The target was a DNA-binding MarR family transcriptional regulator from Alphaproteobacteria.

Target sequence: MASQQKTSRKAAAAAIRRPQARAANGRAHAGDAGDDIGLDALVGHAGYAVRRFQLWIFQDFIKTLATVDIRPTQYSVMTVIGANPGLSQMAVAKRLGIERARLVHLLDSLEERDFVSRIPSATDRRSHALHLTARGRSALAQFKRLAAEHERHVADKIGKDNRERLLQILACFT

Starting minibinder sequence: MEIVAIPKYDFKLLMFKYDMMADMLGGRLPDLILEADKLFDGALKKAKKNTDGMVKISAENLDKILDIMDVNKEELQ

Predicted complex (target, then binder):
Amino acid sequence: MASQQKTSRKAAAAAIRRPQARAANGRAHAGDAGDDIGLDALVGHAGYAVRRFQLWIFQDFIKTLATVDIRPTQYSVMTVIGANPGLSQMAVAKRLGIERARLVHLLDSLEERDFVSRIPSATDRRSHALHLTARGRSALAQFKRLAAEHERHVADKIGKDNRERLLQILACFT
Amino acid sequence: MEIVAIPKYDFKLLMFKYDMMADMLGGRLPDLILEADKLFDGALKKAKKNTDGMVKISAENLDKILDIMDVNKEELQ
């Protein structure tokens, strides 16, 4: 008896959520109160299970990191800069597979927030050496703590050993 | 001009999905990705001034974001 339905969206938000393929729920049954509604063959389908897991994962991640306005791509850029102070923009772009103009925009946004500084390089007239500011280091540390908290929530949900096995299984698709 | 209001949580979910797609593209479609980055950042910057927890974005800009995401998805296939 594990039936639950959730649905709630404005018209525009519903368009955004269309790829979720919600079986969600209607008018007759909803949420946890619909636990007696059978899922039949879906119980054995890995794709359905992955979709349910993905929904939970994204919701927990966004909730846990709610106080941090840093996109995953910005987090990646800051992480590489923090681990490799003084890298050029070109080196960061190449390492992360980010097109140059996009990286310039990302860095402009991070510099406006005082997370990153660009120092002219003496060895390359067009290059800047990239560094995290003190605020950038603090913001990155906060993001890492919250990301670790999210991973603890995953482990609490499925068990630490199962989380490790899940990561090993998912690595098969790389 | 039509304005759409989206709860900030839902808009950030859309943004996270977009950001993962852009990462998977590995530098492909750079002009579309830059355009979408600007649309997301612009909407979130305006939302920081609001106290109602909503992101307000023109229907035209939301449609551009969704169209870009559809093109990105096709490219990843």

All structures and effects on binding described here were computed, and none has been tested in an experiment.

The first round changed binder aspartate 37 to glutamine. From helix 2, Asp37 had formed salt bridges with the target's Arg71 and Arg102. One would expect this variant to bind far more weakly than the starting design, which remained the baseline. No reliable pose emerged. Glutamine can hydrogen bond but carries no charge, so the arginines had probably lost a partner they needed.

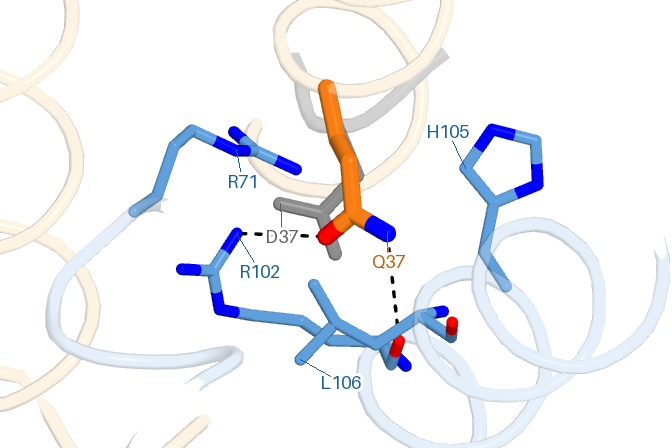
Aspartate 37 to glutamine, with the old side chain in gray, the new one in orange, and target residues Arg71, Arg102, His105 and Leu106 in blue. Here and below, any dashes link polar atoms that lie close in one sampled model; some don't hold up in repeat predictions, and the text doesn't count them.

Consider next lysine 12 to arginine, in binder helix 1, where the lysine had paired with target Asp69. This mutation tended to leave predicted binding alone and was not kept. Arg12 preserved the salt bridge, while binder Lys8 lost its own bridge to Asp69. Either positive side chain apparently served at position 12.

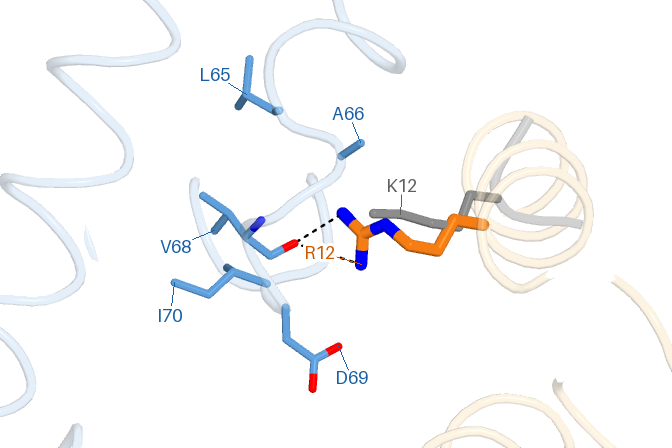
Lysine 12 to arginine beside the target segment from Leu65 to Ile70.

Round three changed methionine 20 to glycine, removing a helix 1 side chain that had rested on target Phe58. For this variant, we'd expect binding on par with the baseline's, and the methionine stayed. Gly20 made no lasting contact with the target, suggesting that the packing on Phe58 contributed little in this design.

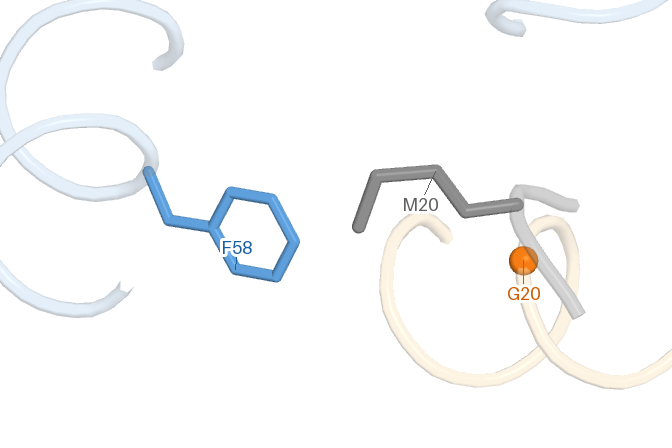
Methionine 20 to glycine near target Phe58.

Round four combined leucine 13 to glutamate with aspartate 41 to asparagine. In helix 1, Leu13 had packed against target Ile62; in helix 2, Asp41 had formed a salt bridge with target Arg71 and a hydrogen bond with His105. Relative to the baseline, the pair seemed to strongly disfavor complex formation in the model, and it was dropped. The binder could not be placed with confidence. A charge against a hydrophobic residue could be costly, as could a lost salt bridge, but the effects were not separated.

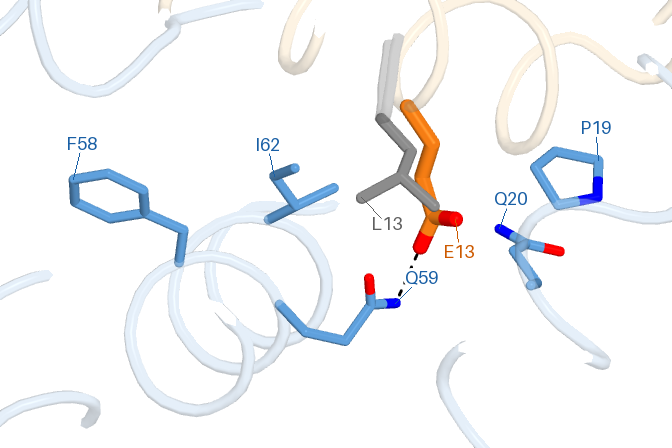
Leucine 13 to glutamate, with target residues including Phe58, Gln59 and Ile62.

Round five made two mutations in helix 1, tyrosine 9 to glutamate and phenylalanine 16 to asparagine. Both aromatic rings had touched target Ile62, and Phe16 had also reached the target's Phe61 and Pro72. For the complex, this was predicted to be a sharply affinity-reducing change, so the baseline stood. There was no dependable pose to inspect. Losing both rings at once may have removed too much packing, though neither mutation could be blamed individually.

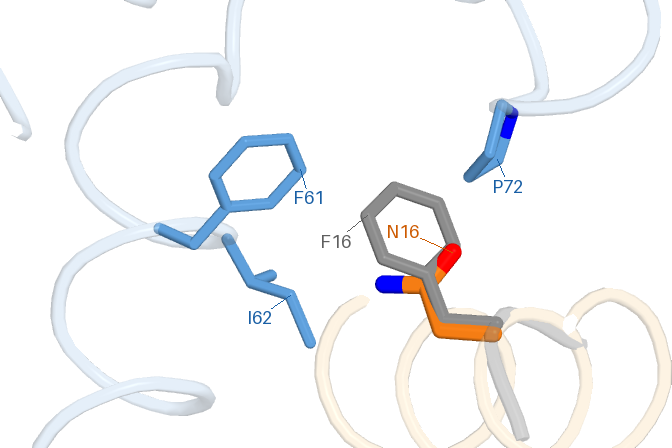
Phenylalanine 16 to asparagine, with the variant laid onto the earlier design's pose beside target Phe61, Ile62 and Pro72.

Round six changed only phenylalanine 16 to leucine, at that same hydrophobic patch. One would expect the variant to bind about as tightly as the baseline, and it was not adopted. Leu16 kept the ring's partners and added target Phe58. Binder Lys12 and Met20 gained packing on target Ile62 and Gln54, respectively, while binder Asp19 lost its hydrogen bonds to target Thr73. An aromatic ring therefore seemed dispensable here.

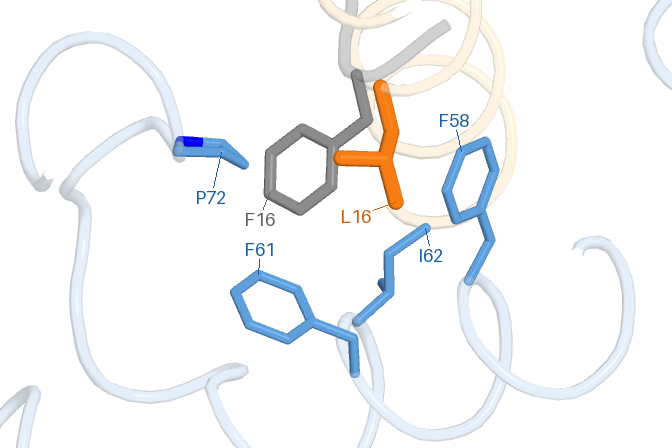
Phenylalanine 16 to leucine among target Phe58, Phe61, Ile62 and Pro72.

Consider round seven's aspartate 23 to methionine, at a helix 1 position that had no stable contact with the target. It greatly improved predicted binding and became the baseline. The pose shifted, with Met23 settling against target Pro72 and Thr73. Binder Phe16 gained packing on target Arg71, and binder Lys8 lost its bridge to target Asp69. A flexible, nonpolar side chain probably covered surface that the short, charged aspartate could not use.

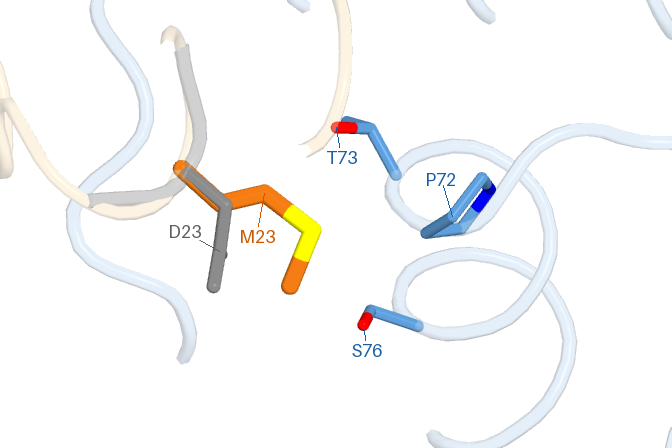
Aspartate 23 to methionine near target Pro72, Thr73 and Ser76, with the earlier binder laid onto the variant's pose.

Round eight paired alanine 22 to glutamate with aspartate 37 to asparagine. Ala22, in helix 1, had only grazed target Arg102, whereas binder Asp37 had bridged that residue and target Arg71. For this variant, we'd expect far weaker binding than the baseline's, and it was discarded. The model gave no trustworthy pose. As in the first round, an amide had replaced the acid at position 37, which again pointed to a need for its charge, although Glu22 may have contributed.

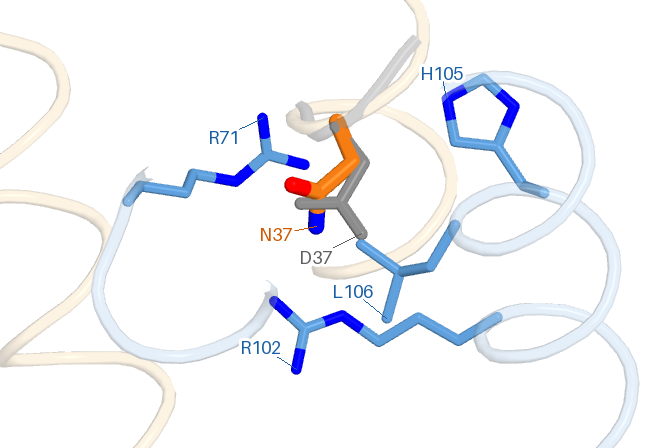
Aspartate 37 to asparagine, with the variant laid onto the earlier design's pose near target Arg71, Arg102, His105 and Leu106.

Round nine changed lysine 48 to arginine in helix 2. The lysine had sat near target Arg113 in the starting design but had no consistent partner in the current one. Relative to the baseline, the mutation seemed to favor formation of the modeled complex, and it was carried forward. Arg48 packed against Arg113, and binder Tyr9 gained a hydrogen bond to the backbone of target Lys63. The flat guanidinium groups of arginines can stack despite their like charges, which may explain the benefit.

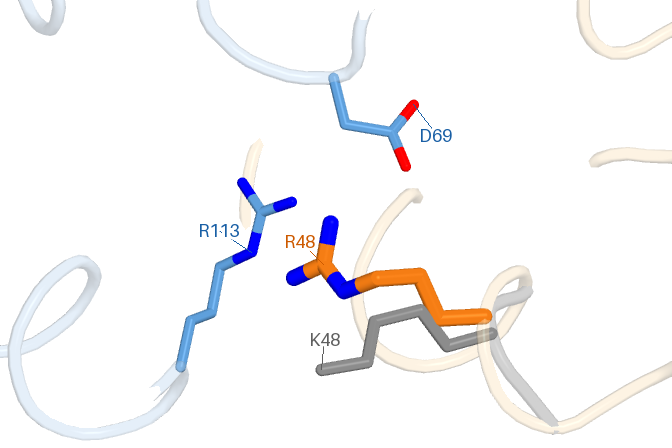
Lysine 48 to arginine near target Asp69 and Arg113, with the earlier binder laid onto the variant's pose.

Round ten repeated lysine 12 to arginine. By now, Lys12 was hydrogen bonding to the target backbone at Ala66, Thr67 and Val68 as well as pairing with Asp69. For the complex, this was computed to be a roughly affinity-neutral change, and the lysine stayed. Arg12 kept the bond to Ala66 and lay against Val68 and Asp69, while binder Arg48 picked up a salt bridge to Asp69. The gains and losses plausibly canceled.

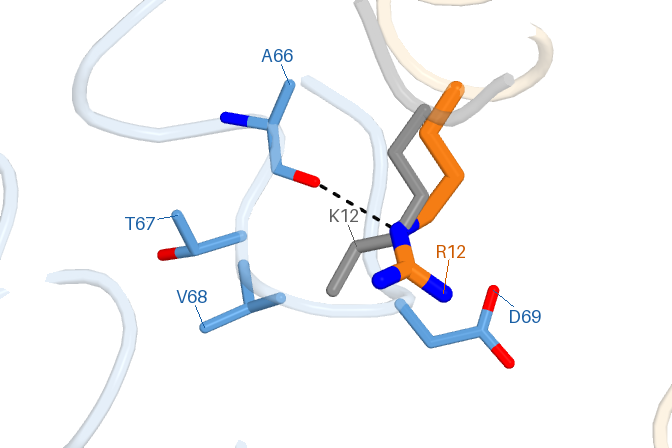
Lysine 12 to arginine beside target Ala66, Thr67, Val68 and Asp69.

Round eleven changed arginine 48 to tryptophan, replacing the side chain that had leaned on target Arg113. One would expect this variant to bind far more weakly than the baseline, so Arg48 was retained. Trp48 merely brushed target Asp69. The binder's Tyr9 and Lys12 also lost hydrogen bonds to the target backbone at Lys63 and Thr67, respectively. A large, flat side chain was apparently not enough, and arginine's reach and polarity may have mattered.

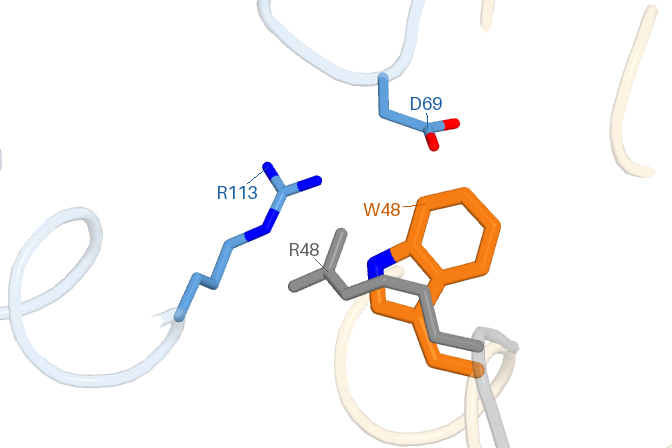
Arginine 48 to tryptophan near target Asp69 and Arg113.

Consider proline 30 to isoleucine, tried in round twelve at a helix 2 position that had packed against target Glu99. It tended to worsen predicted binding and was set aside. Ile30 still touched Glu99, while binder Leu34 traded packing on target His105 for Arg102. The contacts did not clearly explain the result, though proline's restricted backbone may have helped position the helix.

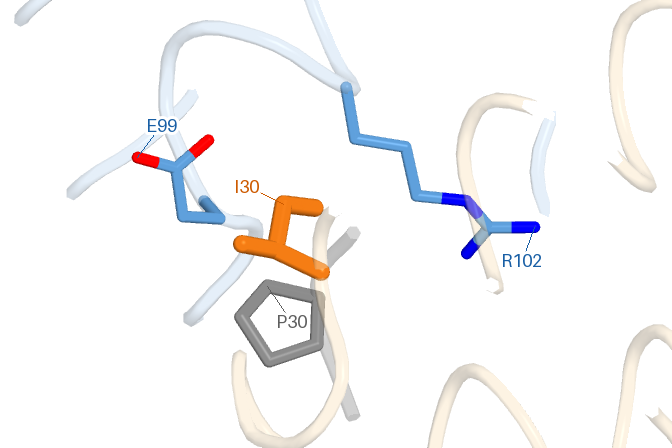
Proline 30 to isoleucine beside target Glu99 and Arg102.

Round thirteen combined lysine 17 to arginine with aspartate 41 to glutamate. Lys17, in helix 1, had scarcely reached target Ile62, while Asp41 had held a salt bridge to target Arg71 and hydrogen bonds to His105 and Ser109. For this variant, we'd expect weaker binding than the baseline's, and neither mutation was kept. Arg17 only skimmed target Pro19. Glu41 rested against His105 and Ser109 without those hydrogen bonds or the bridge. The longer acid probably fitted poorly, although its effect was not isolated.

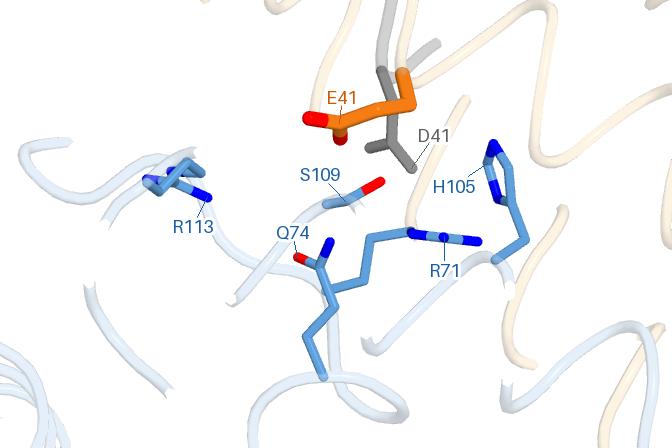
Aspartate 41 to glutamate, with target residues including Arg71, His105 and Ser109.

Round fourteen joined lysine 12 to arginine with phenylalanine 16 to asparagine. Lys12 had bonded to the target stretch from Ala66 to Asp69, and Phe16 had covered a broad target patch including Ile62, Leu65, Val68 and Pro72. Relative to the baseline, the pair seemed to favor complex formation in the model, and both mutations were carried forward.

Asn16 hydrogen bonded to the backbone of target Ile62 while still touching Ile62 and Pro72. Arg12 bonded to the backbone of target Ala66 and lay along Ala66, Val68 and Asp69. Elsewhere, contact with target Pro72 passed from binder Met23 to Met20, and binder Asp19 lost its bridge to target Arg71. The new backbone bond may have compensated for the smaller side chain. Arg12 alone had been neutral, which implicated Asn16 or the combination. Asn16 had also appeared in round five's poor variant, but alongside Glu9 and on an earlier baseline.

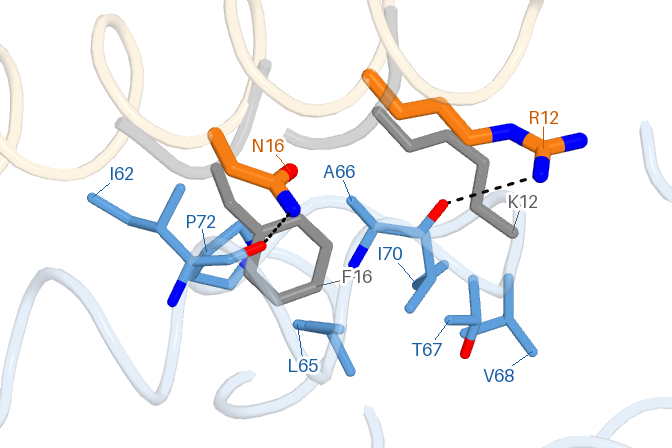
Phenylalanine 16 to asparagine and lysine 12 to arginine, with target residues including Ile62, Ala66, Val68 and Pro72.

Round fifteen changed tyrosine 9 to glutamate and lysine 17 to tyrosine. Tyr9 had bonded to the backbone of target Lys63 and packed against Ala66 and Thr67, while Lys17 had made only glancing contact with target Arg18 and Ile62. For the complex, this was predicted to be an affinity-reducing change, and the baseline held. Tyr17 gained packing on Ile62, but Glu9 lost the hydrogen bond and hardly met Ala66 and Thr67. Both variants containing Glu9 had fared poorly, suggesting that the tyrosine mattered, though it was never replaced alone.

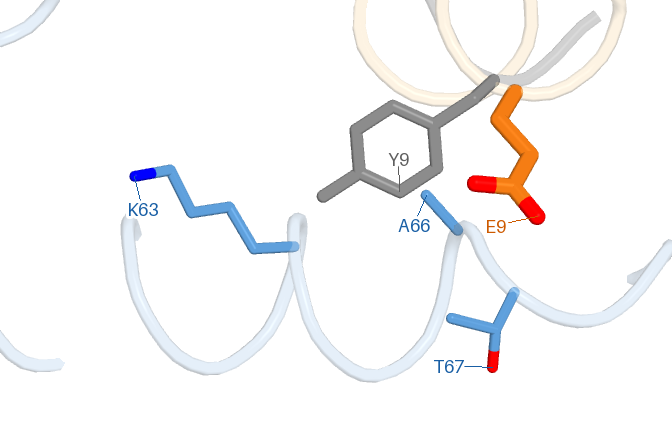
Tyrosine 9 to glutamate beside target Lys63, Ala66 and Thr67.

The best design overall came from round fourteen and was predicted to bind far better than the start. It carried aspartate 23 to methionine, lysine 48 to arginine, lysine 12 to arginine and phenylalanine 16 to asparagine.

Final sequence: MEIVAIPKYDFRLLMNKYDMMAMMLGGRLPDLILEADKLFDGALKKARKNTDGMVKISAENLDKILDIMDVNKEELQ

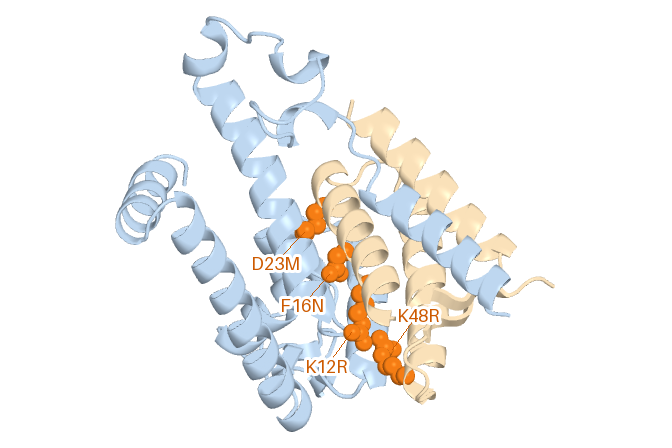
The whole final complex, with the target in pale blue, the binder in pale orange and the side chains that differ from the start as orange spheres.

Taken together, the predictions favored a binder that met the target's Arg71 and Arg102 with short acidic side chains. In the final model, binder Asp37 bridged both, Asp41 paired with Arg71, and Asp19 paired with Arg102. The evidence was firmest for Asp37. Farther along helix 2, arginine was preferred at position 48, beside target Arg113 and Asp69.

On helix 1, the predictions favored nonpolar packing combined with hydrogen bonds to the target backbone. That meant methionine at position 23 near target Thr73, leucine at 13 against target Ile62, and tyrosine at 9 reaching target Lys63. Position 16 accepted phenylalanine or leucine, and did better with asparagine when arginine occupied position 12.

The predictions argued against neutralizing binder Asp37, placing tryptophan at 48 or exchanging Pro30 for isoleucine. Less certainly, because these mutations came only in pairs, they also disfavored glutamate at 9 or 13 and either neutralizing or lengthening Asp41.